Researcher: The surface this nanobody covers on a putative MmcQ-like protein from Ketogulonicigenium is a set of strands rich in methionine and aromatic residues, bordered by a loop carrying a phenylalanine.

The target is: MMQSIDLHAVTFEHAGAKLGVAMTQPFGPGADVFKLRDKMFCMTMTYQGAPAVTLKCDPERSRFLRDIHPSIIPGYHMNKQHWITVTAGPGVDADLLRFLLDEAYTLIWQSLPKAQRPPLAPG

The starting nanobody is: EVQLVESGGGLVQAGGSLRLSCVASGIGASLQYAAWYRQPPGNERDWVATIIMDDLKYADSVKGRFTVSRDNAKNTLYLQMNSLEPEDTATYYCWDFIPEIWGQGTLVTVSS

Predicted complex (target, then binder):
Amino acid sequence: MMQSIDLHAVTFEHAGAKLGVAMTQPFGPGADVFKLRDKMFCMTMTYQGAPAVTLKCDPERSRFLRDIHPSIIPGYHMNKQHWITVTAGPGVDADLLRFLLDEAYTLIWQSLPKAQRPPLAPG
Amino acid sequence: EVQLVESGGGLVQAGGSLRLSCVASGIGASLQYAAWYRQPPGNERDWVATIIMDDLKYADSVKGRFTVSRDNAKNTLYLQMNSLEPEDTATYYCWDFIPEIWGQGTLVTVSS
Repeated sequence: MMQSIDLHAVTFEHAGAKLGVAMTQPFGPGADVFKLRDKMFCMTMTYQGAPAVTLKCDPERSRFLRDIHPSIIPGYHMNKQHWITVTAGPGVDADLLRFLLDEAYTLIWQSLPKAQRPPLAPG
Repeated sequence: EVQLVESGGGLVQAGGSLRLSCVASGIGASLQYAAWYRQPPGNERDWVATIIMDDLKYADSVKGRFTVSRDNAKNTLYLQMNSLEPEDTATYYCWDFIPEIWGQGTLVTVSS
């Protein structure tokens, strides 16, 4: 029997530890938004009764991930801004989630003026 | 330029109903990840309701009385407010998460 990871706990630990990150609840209780310099890169939430995480994602990576993982579904994707929603399922483990969180943070980091970017942490 | 414009506010007697609209204009505004807030006179903005993709959430104080809906063809978010109470008096704001933007608000006054 495959055990589901705790998507929210992994996200709180990994995204919350990144430099310059603030956490707010603009959608009310039960949804936590993680921002770098006022720009979101991920959000923990409940979707259709189950824990989920919405992340900023590169469009090609989004397509690849969604082809492989039934539990990764499209989020917002307009004007070259792409988001995916991750739910528990086969192949979705903590290492994948941490990788996606790193990617989401980096996408926002790259969008900032160079003077506003926090130093990248080792790892 | 992205803009959100609320409308539909006004004066209503307790027990009455109003329907607020929030029209999004500009490239990128979709109201897919959106919320309603309200600011009672002399108080801070309070969260009222949320629509994230297909999921809806409501503050306990409005649950059962308020309903959020979205018309994608009109790029419009609605807040149907029924059984209004004087404590619902506030300026109501819509908020879109991506891009992050607030409307300018519409005033709702509920008289006893």

How do they meet?

Modeller: Binder Y33, W47, T50, I52, W95 and F97 surround that phenylalanine, target F27, while binder E100 forms a salt bridge with target K35. Numbering is sequential along each chain, without an antibody scheme. All structures and binding effects here are computed, and none is an experimental finding.

Researcher: The first candidate is D55H+W95Y+F97H+I98L. In CDR2, D55 contacts target Y47 and Q48. In CDR3, W95 meets target P26 and F27, F97 meets F27, V33 and M40, and I98 meets Y76 and W83. What happens?

Modeller: It ranks far lower than the start. No reliable pose emerges. Polar histidine at 97 may suit its greasy surroundings poorly, but no single replacement can be blamed.

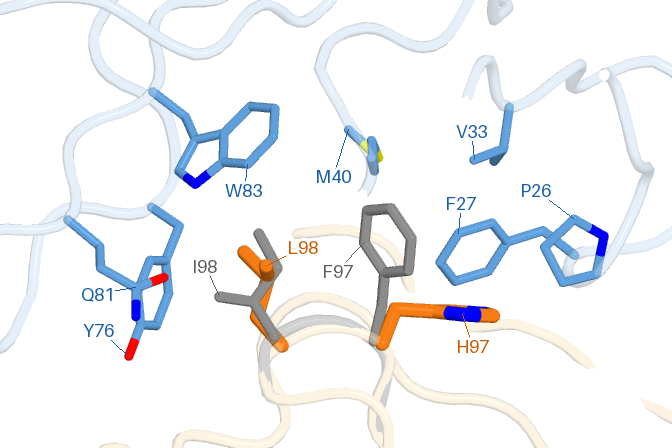
F97H and I98L overlaid on the earlier pose, with old side chains gray, new ones orange, and target residues including F27, M40 and W83 blue. The close-ups each come from a single predicted structure, whose polar contacts are dashed; the discussion ignores those that don't recur across predictions.

Researcher: What about T50R+F97W? T50, in CDR2, touches target F27 and hydrogen-bonds to its backbone, and F97 lies against target F27, V33 and M40.

Modeller: A large predicted gain makes this the best design so far. R50 keeps the threonine's contacts and adds a hydrogen bond to the target P29 backbone. W97 leaves target V33 but reaches M43, T54 and W83. Longer reach at either position could be responsible.

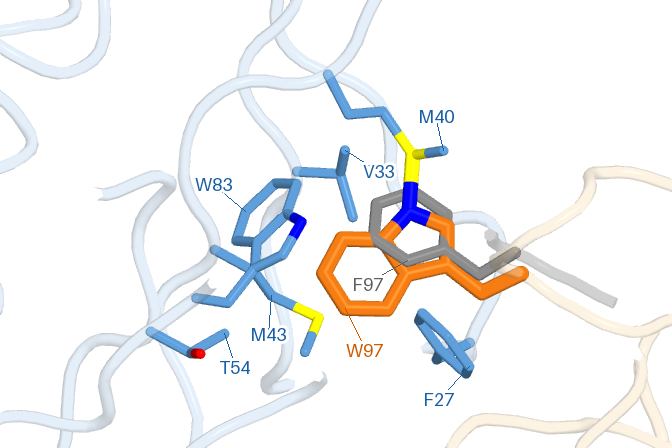
F97W among target F27, V33, M40, M43, T54 and W83.

Researcher: On that design, how does S30Q+Y33L+A34Y+I52M fare? In CDR1, S30 touches target M78, Y33 meets F27, M43 and Y76, and A34 grazes F27. In CDR2, I52 contacts target F27, M43 and M45.

Modeller: It ranks lower. Q30 adds target Y76 and H77, M52 adds target A31, and L33 and Y34 keep the same partners, while binder W97 loses target T54. These contacts do not readily explain the loss.

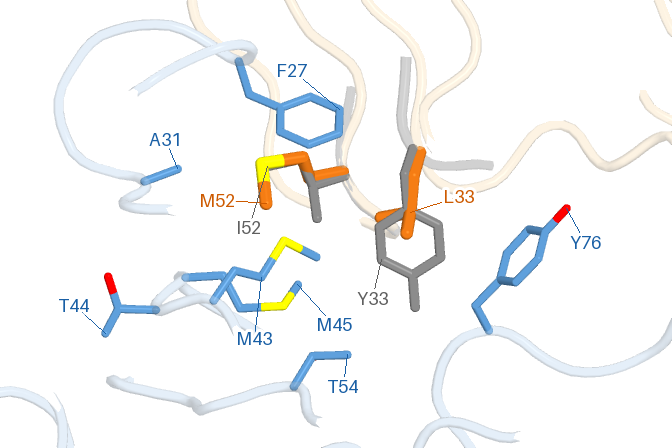
I52M and Y33L near target F27, A31, M43, M45 and Y76.

Researcher: And A34S+R50Q? A34 only brushes target F27, whereas R50 bonds to the backbone of F27 and P29.

Modeller: The calculation strongly disfavors it. S34 stays marginal, Q50 bonds to the target G28 backbone instead, and binder W47 loses its bond to target F27. A disturbed hold on the loop seems likely, though the replacements are not separated.

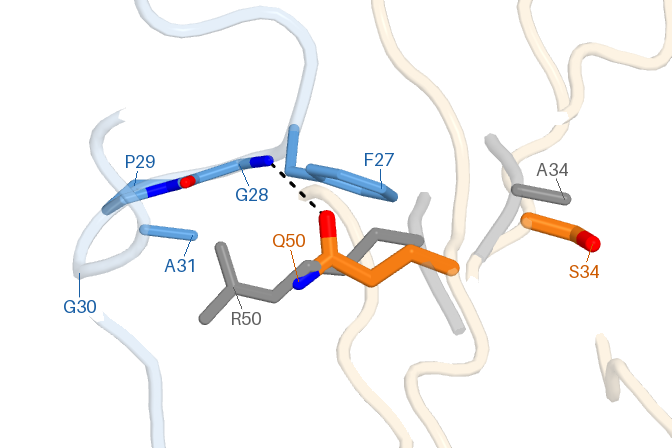
R50Q and A34S beside the target loop from F27 to A31.

Researcher: What if R50L alone replaces the arginine bonded to that loop?

Modeller: That is expected to reduce affinity greatly. No dependable pose is found. Leucine's side chain cannot donate hydrogen bonds, which suggests that hydrophobic bulk is insufficient here.

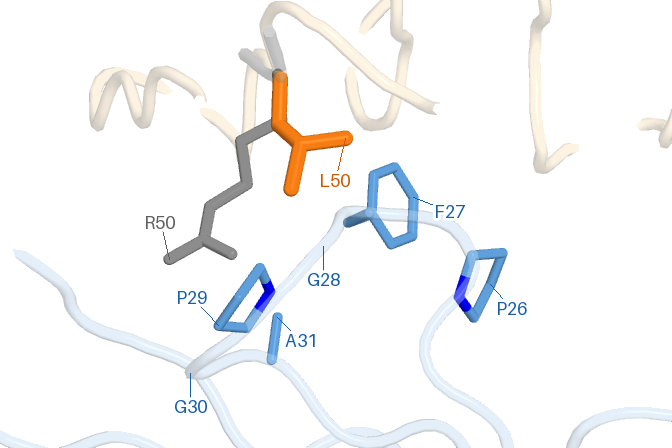
R50L overlaid on the earlier pose, beside target P26 to A31.

Researcher: How about I27P, where the CDR1 isoleucine just skims target N79?

Modeller: The ranking is essentially unchanged, so I27 stays. P27 makes no lasting contact, and binder I98 picks up target Q81. This peripheral side chain probably contributes little.

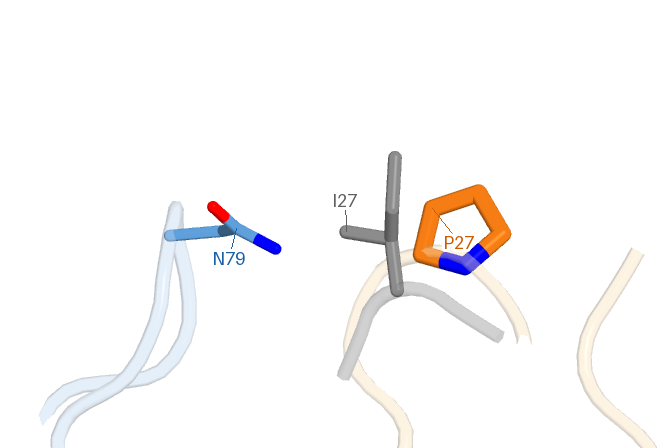
I27P near target N79.

Researcher: What does A34P do, given the alanine's faint contact with target F27?

Modeller: It brings a large predicted loss, and the binder cannot be placed with confidence. Proline removes a backbone hydrogen-bond donor and restricts the chain, so it may distort the structure supporting binder Y33.

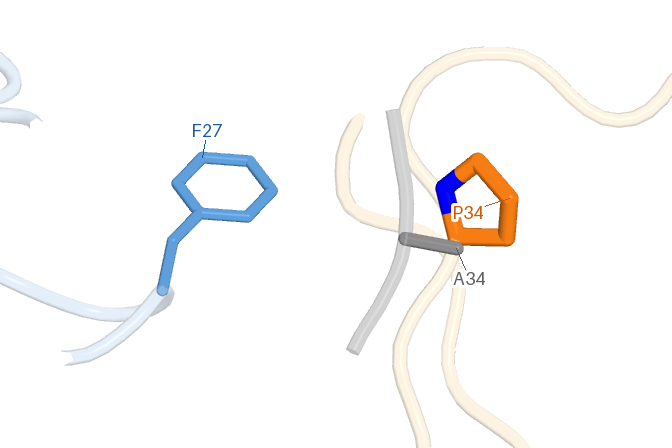
A34P with target F27.

Researcher: And Y33E, replacing the ring that rests against target F27, M43 and Y76?

Modeller: The calculation disfavors it. E33 keeps target F27 and hydrogen-bonds to H77, but leaves M43 and Y76. Binder G28 and I98 also lose their links to target Y76. A charge probably fits this hydrophobic patch poorly.

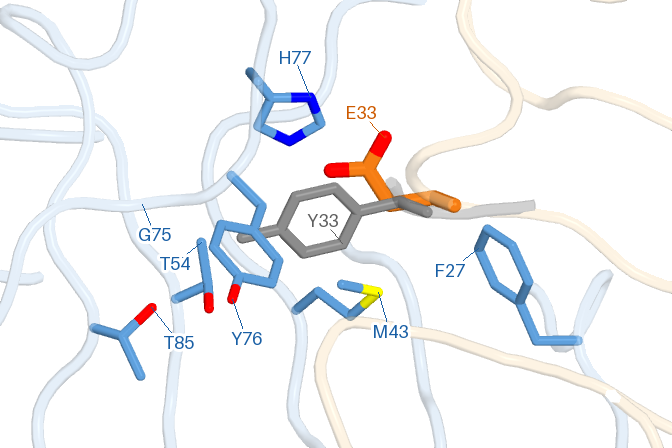
Y33E among target F27, M43, Y76 and H77.

Researcher: Consider A34V+R50T+W97L+E100D. A34 grazes target F27, R50 bonds to the target loop, W97 spans target F27, M40, M43, T54 and W83, and E100 pairs with target K35.

Modeller: It ranks lower. V34 remains marginal, T50 lacks the bond to target P29, L97 gives up target T54 and W83, and D100 loses the salt bridge. Shorter side chains may fall short of their partners, but their individual costs are unresolved.

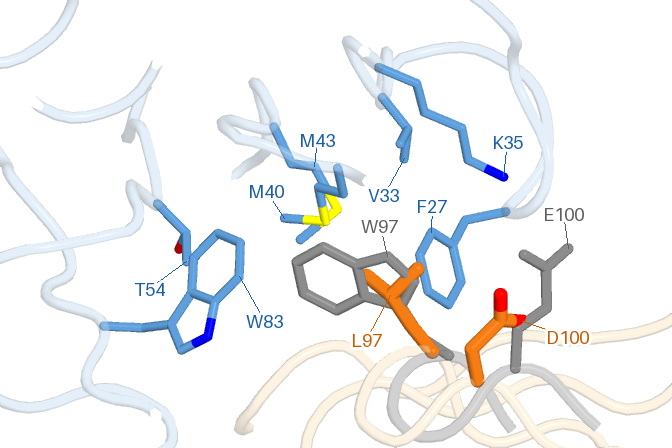
W97L and E100D with target F27, K35, M40, M43 and W83.

Researcher: What about R50Q by itself, at the residue bonded to target F27 and P29?

Modeller: It ranks far lower, even without A34S. Q50 still touches target F27 but makes neither hydrogen bond. Arginine's long reach and multiple donors probably suit the loop's backbone carbonyls better than glutamine, threonine or leucine can.

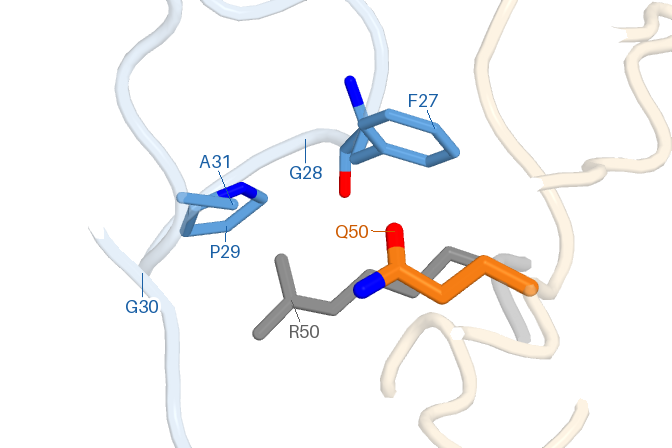
R50Q beside target F27, G28, P29, G30 and A31.

Researcher: And W97L by itself, where tryptophan covers target F27, M40, M43, T54 and W83?

Modeller: It is expected to enhance affinity, and joins R50 in the best design so far. L97 contacts target F27, V33, M40 and M43, while binder S30, A35 and I98 gain target Y76, F27 and M40, respectively. Compact leucine may let its neighbours settle closer. This also suggests that the earlier candidate containing W97L suffered from its other replacements.

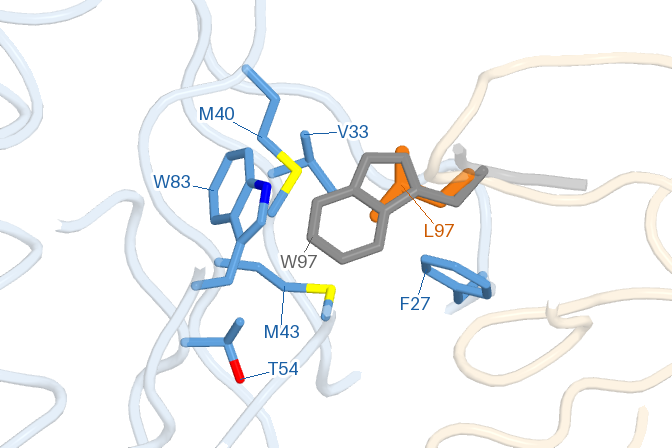
W97L among target F27, V33, M40, M43, T54 and W83.

Researcher: From there, what does R50Q+I98D do? R50 holds the target loop, and I98 lies against target M40, Y76 and W83.

Modeller: The predicted loss is large. Q50 bonds to target G28 in place of F27 and P29, and D98 merely brushes target W83. Aspartate probably suits that nonpolar patch badly, although R50Q alone is already costly in the preceding design.

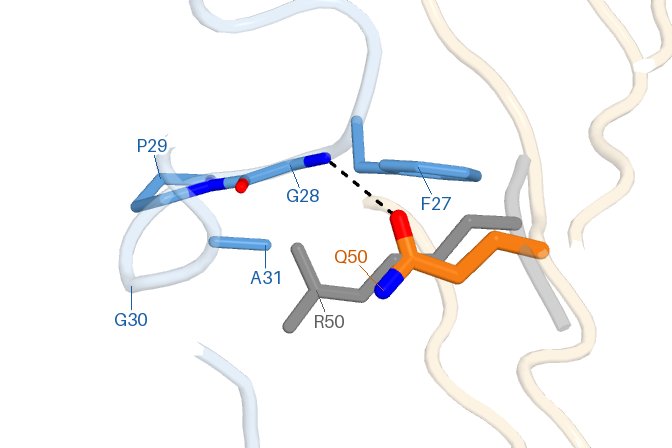
R50Q with the target loop from F27 to A31.

Researcher: Next is G28L+A29V+I98F+P99Y. The binder's G28 backbone bonds to target Y76, A29 skims target M78, I98 meets target M40, Y76 and W83, and P99 touches target Y76.

Modeller: It is disfavored by the calculation. L28 touches target M78 without the backbone bond, V29 has no stable partner, F98 keeps the isoleucine's partners, and Y99 moves to target N79. Binder S30 and Y33 also lose interactions with target Y76, so disruption around that ring may be the cause.

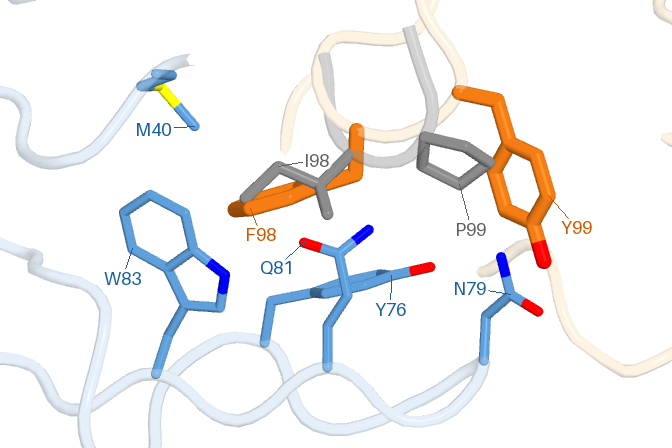
I98F and P99Y near target M40, Y76, N79 and W83.

Researcher: What about I52G, removing the side chain that meets target F27, M43 and M45?

Modeller: It is expected to reduce affinity sharply. G52 has only glancing contact with target F27 and Y76. Binder Y33 picks up target M45, but glycine probably leaves a hydrophobic gap and loosens CDR2.

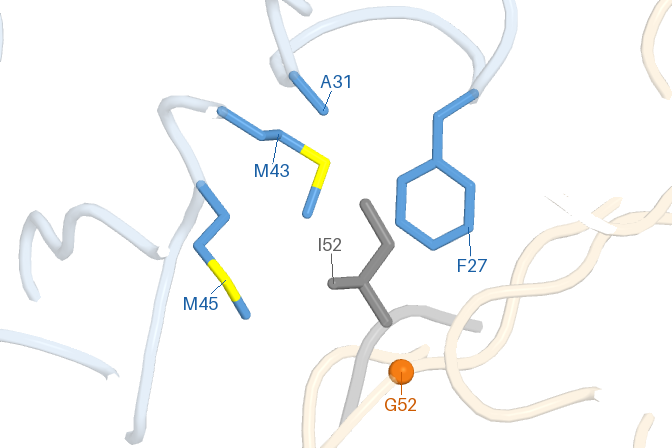
I52G with target F27, A31, M43 and M45.

Researcher: And A29S+M53V+K57N+I98F? A29 grazes target M78. In CDR2, M53 contacts target M45 and Y47, and K57 touches target P29. I98 sits against target M40, Y76 and W83.

Modeller: The calculation favors it, and all four replacements enter the best design so far. S29 has no persistent contact, V53 keeps target Y47, and N57 scarcely reaches target P29. F98 retains the same partners and may fit their aromatic rings better. However, I98F also appears in a disfavored candidate, and nothing isolates its effect.

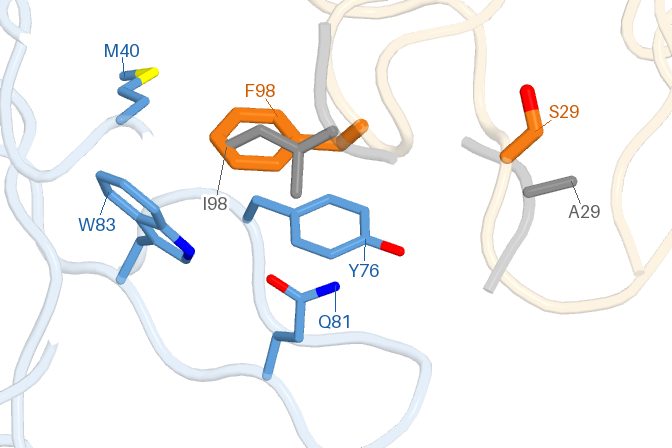
I98F and A29S with target M40, Y76, Q81 and W83.

Researcher: On this design, how does S30V+Y33I fare? S30 now has no steady partner, and Y33 contacts target F27 and M43.

Modeller: It ranks far lower. V30 stays unengaged and I33 keeps the tyrosine's partners, but binder G28 loses its bond to target Y76. Branching close to the backbone at either position might reshape CDR1.

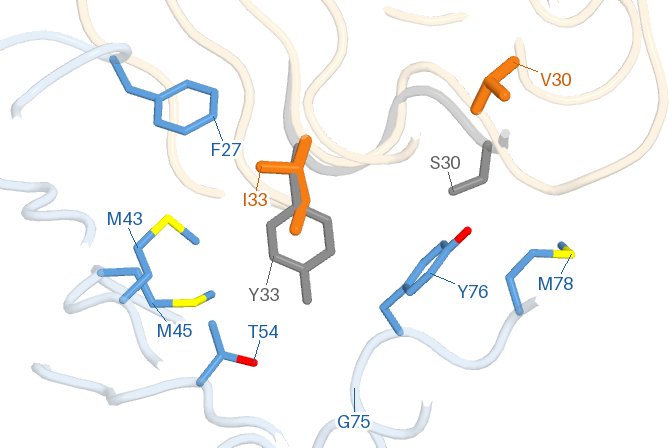
Y33I and S30V near target F27, M43, Y76 and M78.

Researcher: What of Y33F+L97Q? Both old residues touch target F27, with Y33 also meeting target M43 and L97 target M40.

Modeller: That is a predicted loss. F33 adds target M45 and T54, and Q97 keeps the leucine's partners, but binder G28 and F98 lose their links to target Y76. Burying a polar amide may be costly, as might removing the tyrosine hydroxyl.

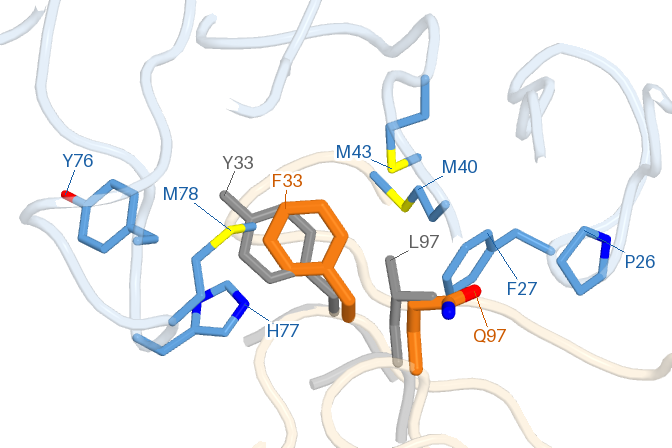
Y33F and L97Q among target F27, M40, M43 and Y76.

Researcher: How about G28P+E100S? The binder's G28 backbone bonds to target Y76, and E100 pairs with target K35.

Modeller: It ranks lower. P28 touches target M78, S100 has no lasting partner, and both polar links disappear. Either loss could matter, since proline constrains the backbone and serine lacks the charge for a salt bridge.

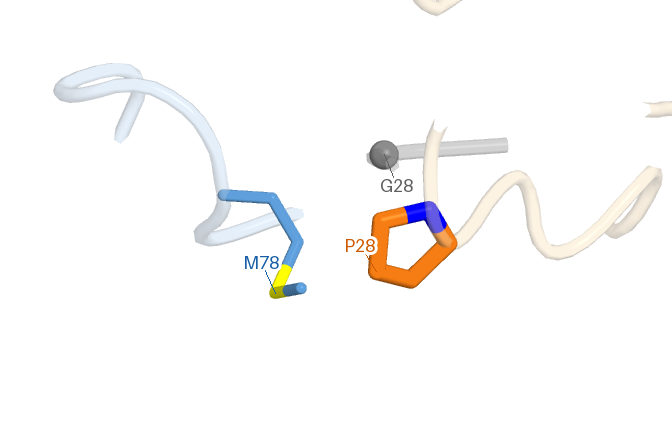
G28P near target M78, with the old binder overlaid on the new pose.

Researcher: And Y33I+V53S+N57S+L97P? Y33 meets target F27 and M43, V53 touches target Y47, N57 brushes target P29, and L97 contacts target F27 and M40.

Modeller: It is strongly disfavored by the calculation. I33 and P97 retain only target F27, S53 shifts to target Y76, and S57 makes no stable contact. Binder G28 and F98 lose their links to target Y76. Poorer coverage of the methionines and a strained CDR3 are plausible causes.

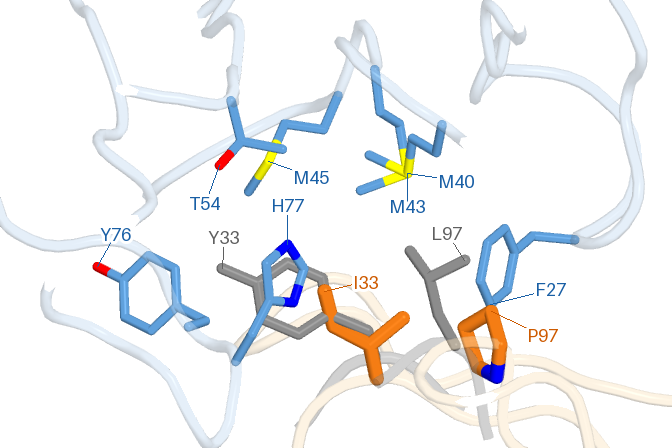
Y33I and L97P with target F27, M40, M43 and Y76.

Researcher: Which design is best overall?

Modeller: The one carrying A29S+T50R+M53V+K57N+F97L+I98F. It ranks far higher than the start, with a confidently predicted interface.

Its sequence is: EVQLVESGGGLVQAGGSLRLSCVASGIGSSLQYAAWYRQPPGNERDWVARIIVDDLNYADSVKGRFTVSRDNAKNTLYLQMNSLEPEDTATYYCWDLFPEIWGQGTLVTVSS

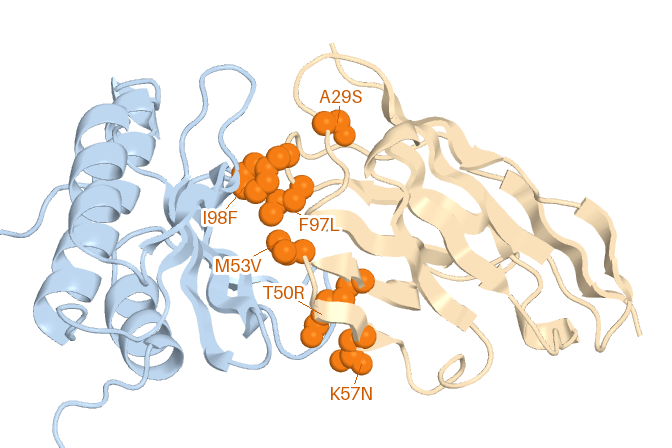
The final complex, with the target pale blue, the binder pale orange, and side chains that differ from the start as orange spheres.

Researcher: So what does this target want from a binder?

Modeller: The predictions favor enclosing target F27 while hydrogen-bonding to its loop's backbone. Single replacements support arginine at binder position 50 for those bonds, isoleucine over glycine at 52, tyrosine over glutamate at 33, and leucine over tryptophan at 97. The last three also cover target methionines. Binder Y37, W47 and W95 complete the hold on the loop, though none is varied alone.

Less directly, the predictions favor a hydrophobic residue at 98 against target M40, Y76 and W83, glycine at 28 for its backbone bond to target Y76, and glutamate at 100 to reach target K35. They disfavor replacing R50, stripping the side chain from 52, putting proline at 34, and, with less certainty, bringing polar or charged side chains to 97 and 98.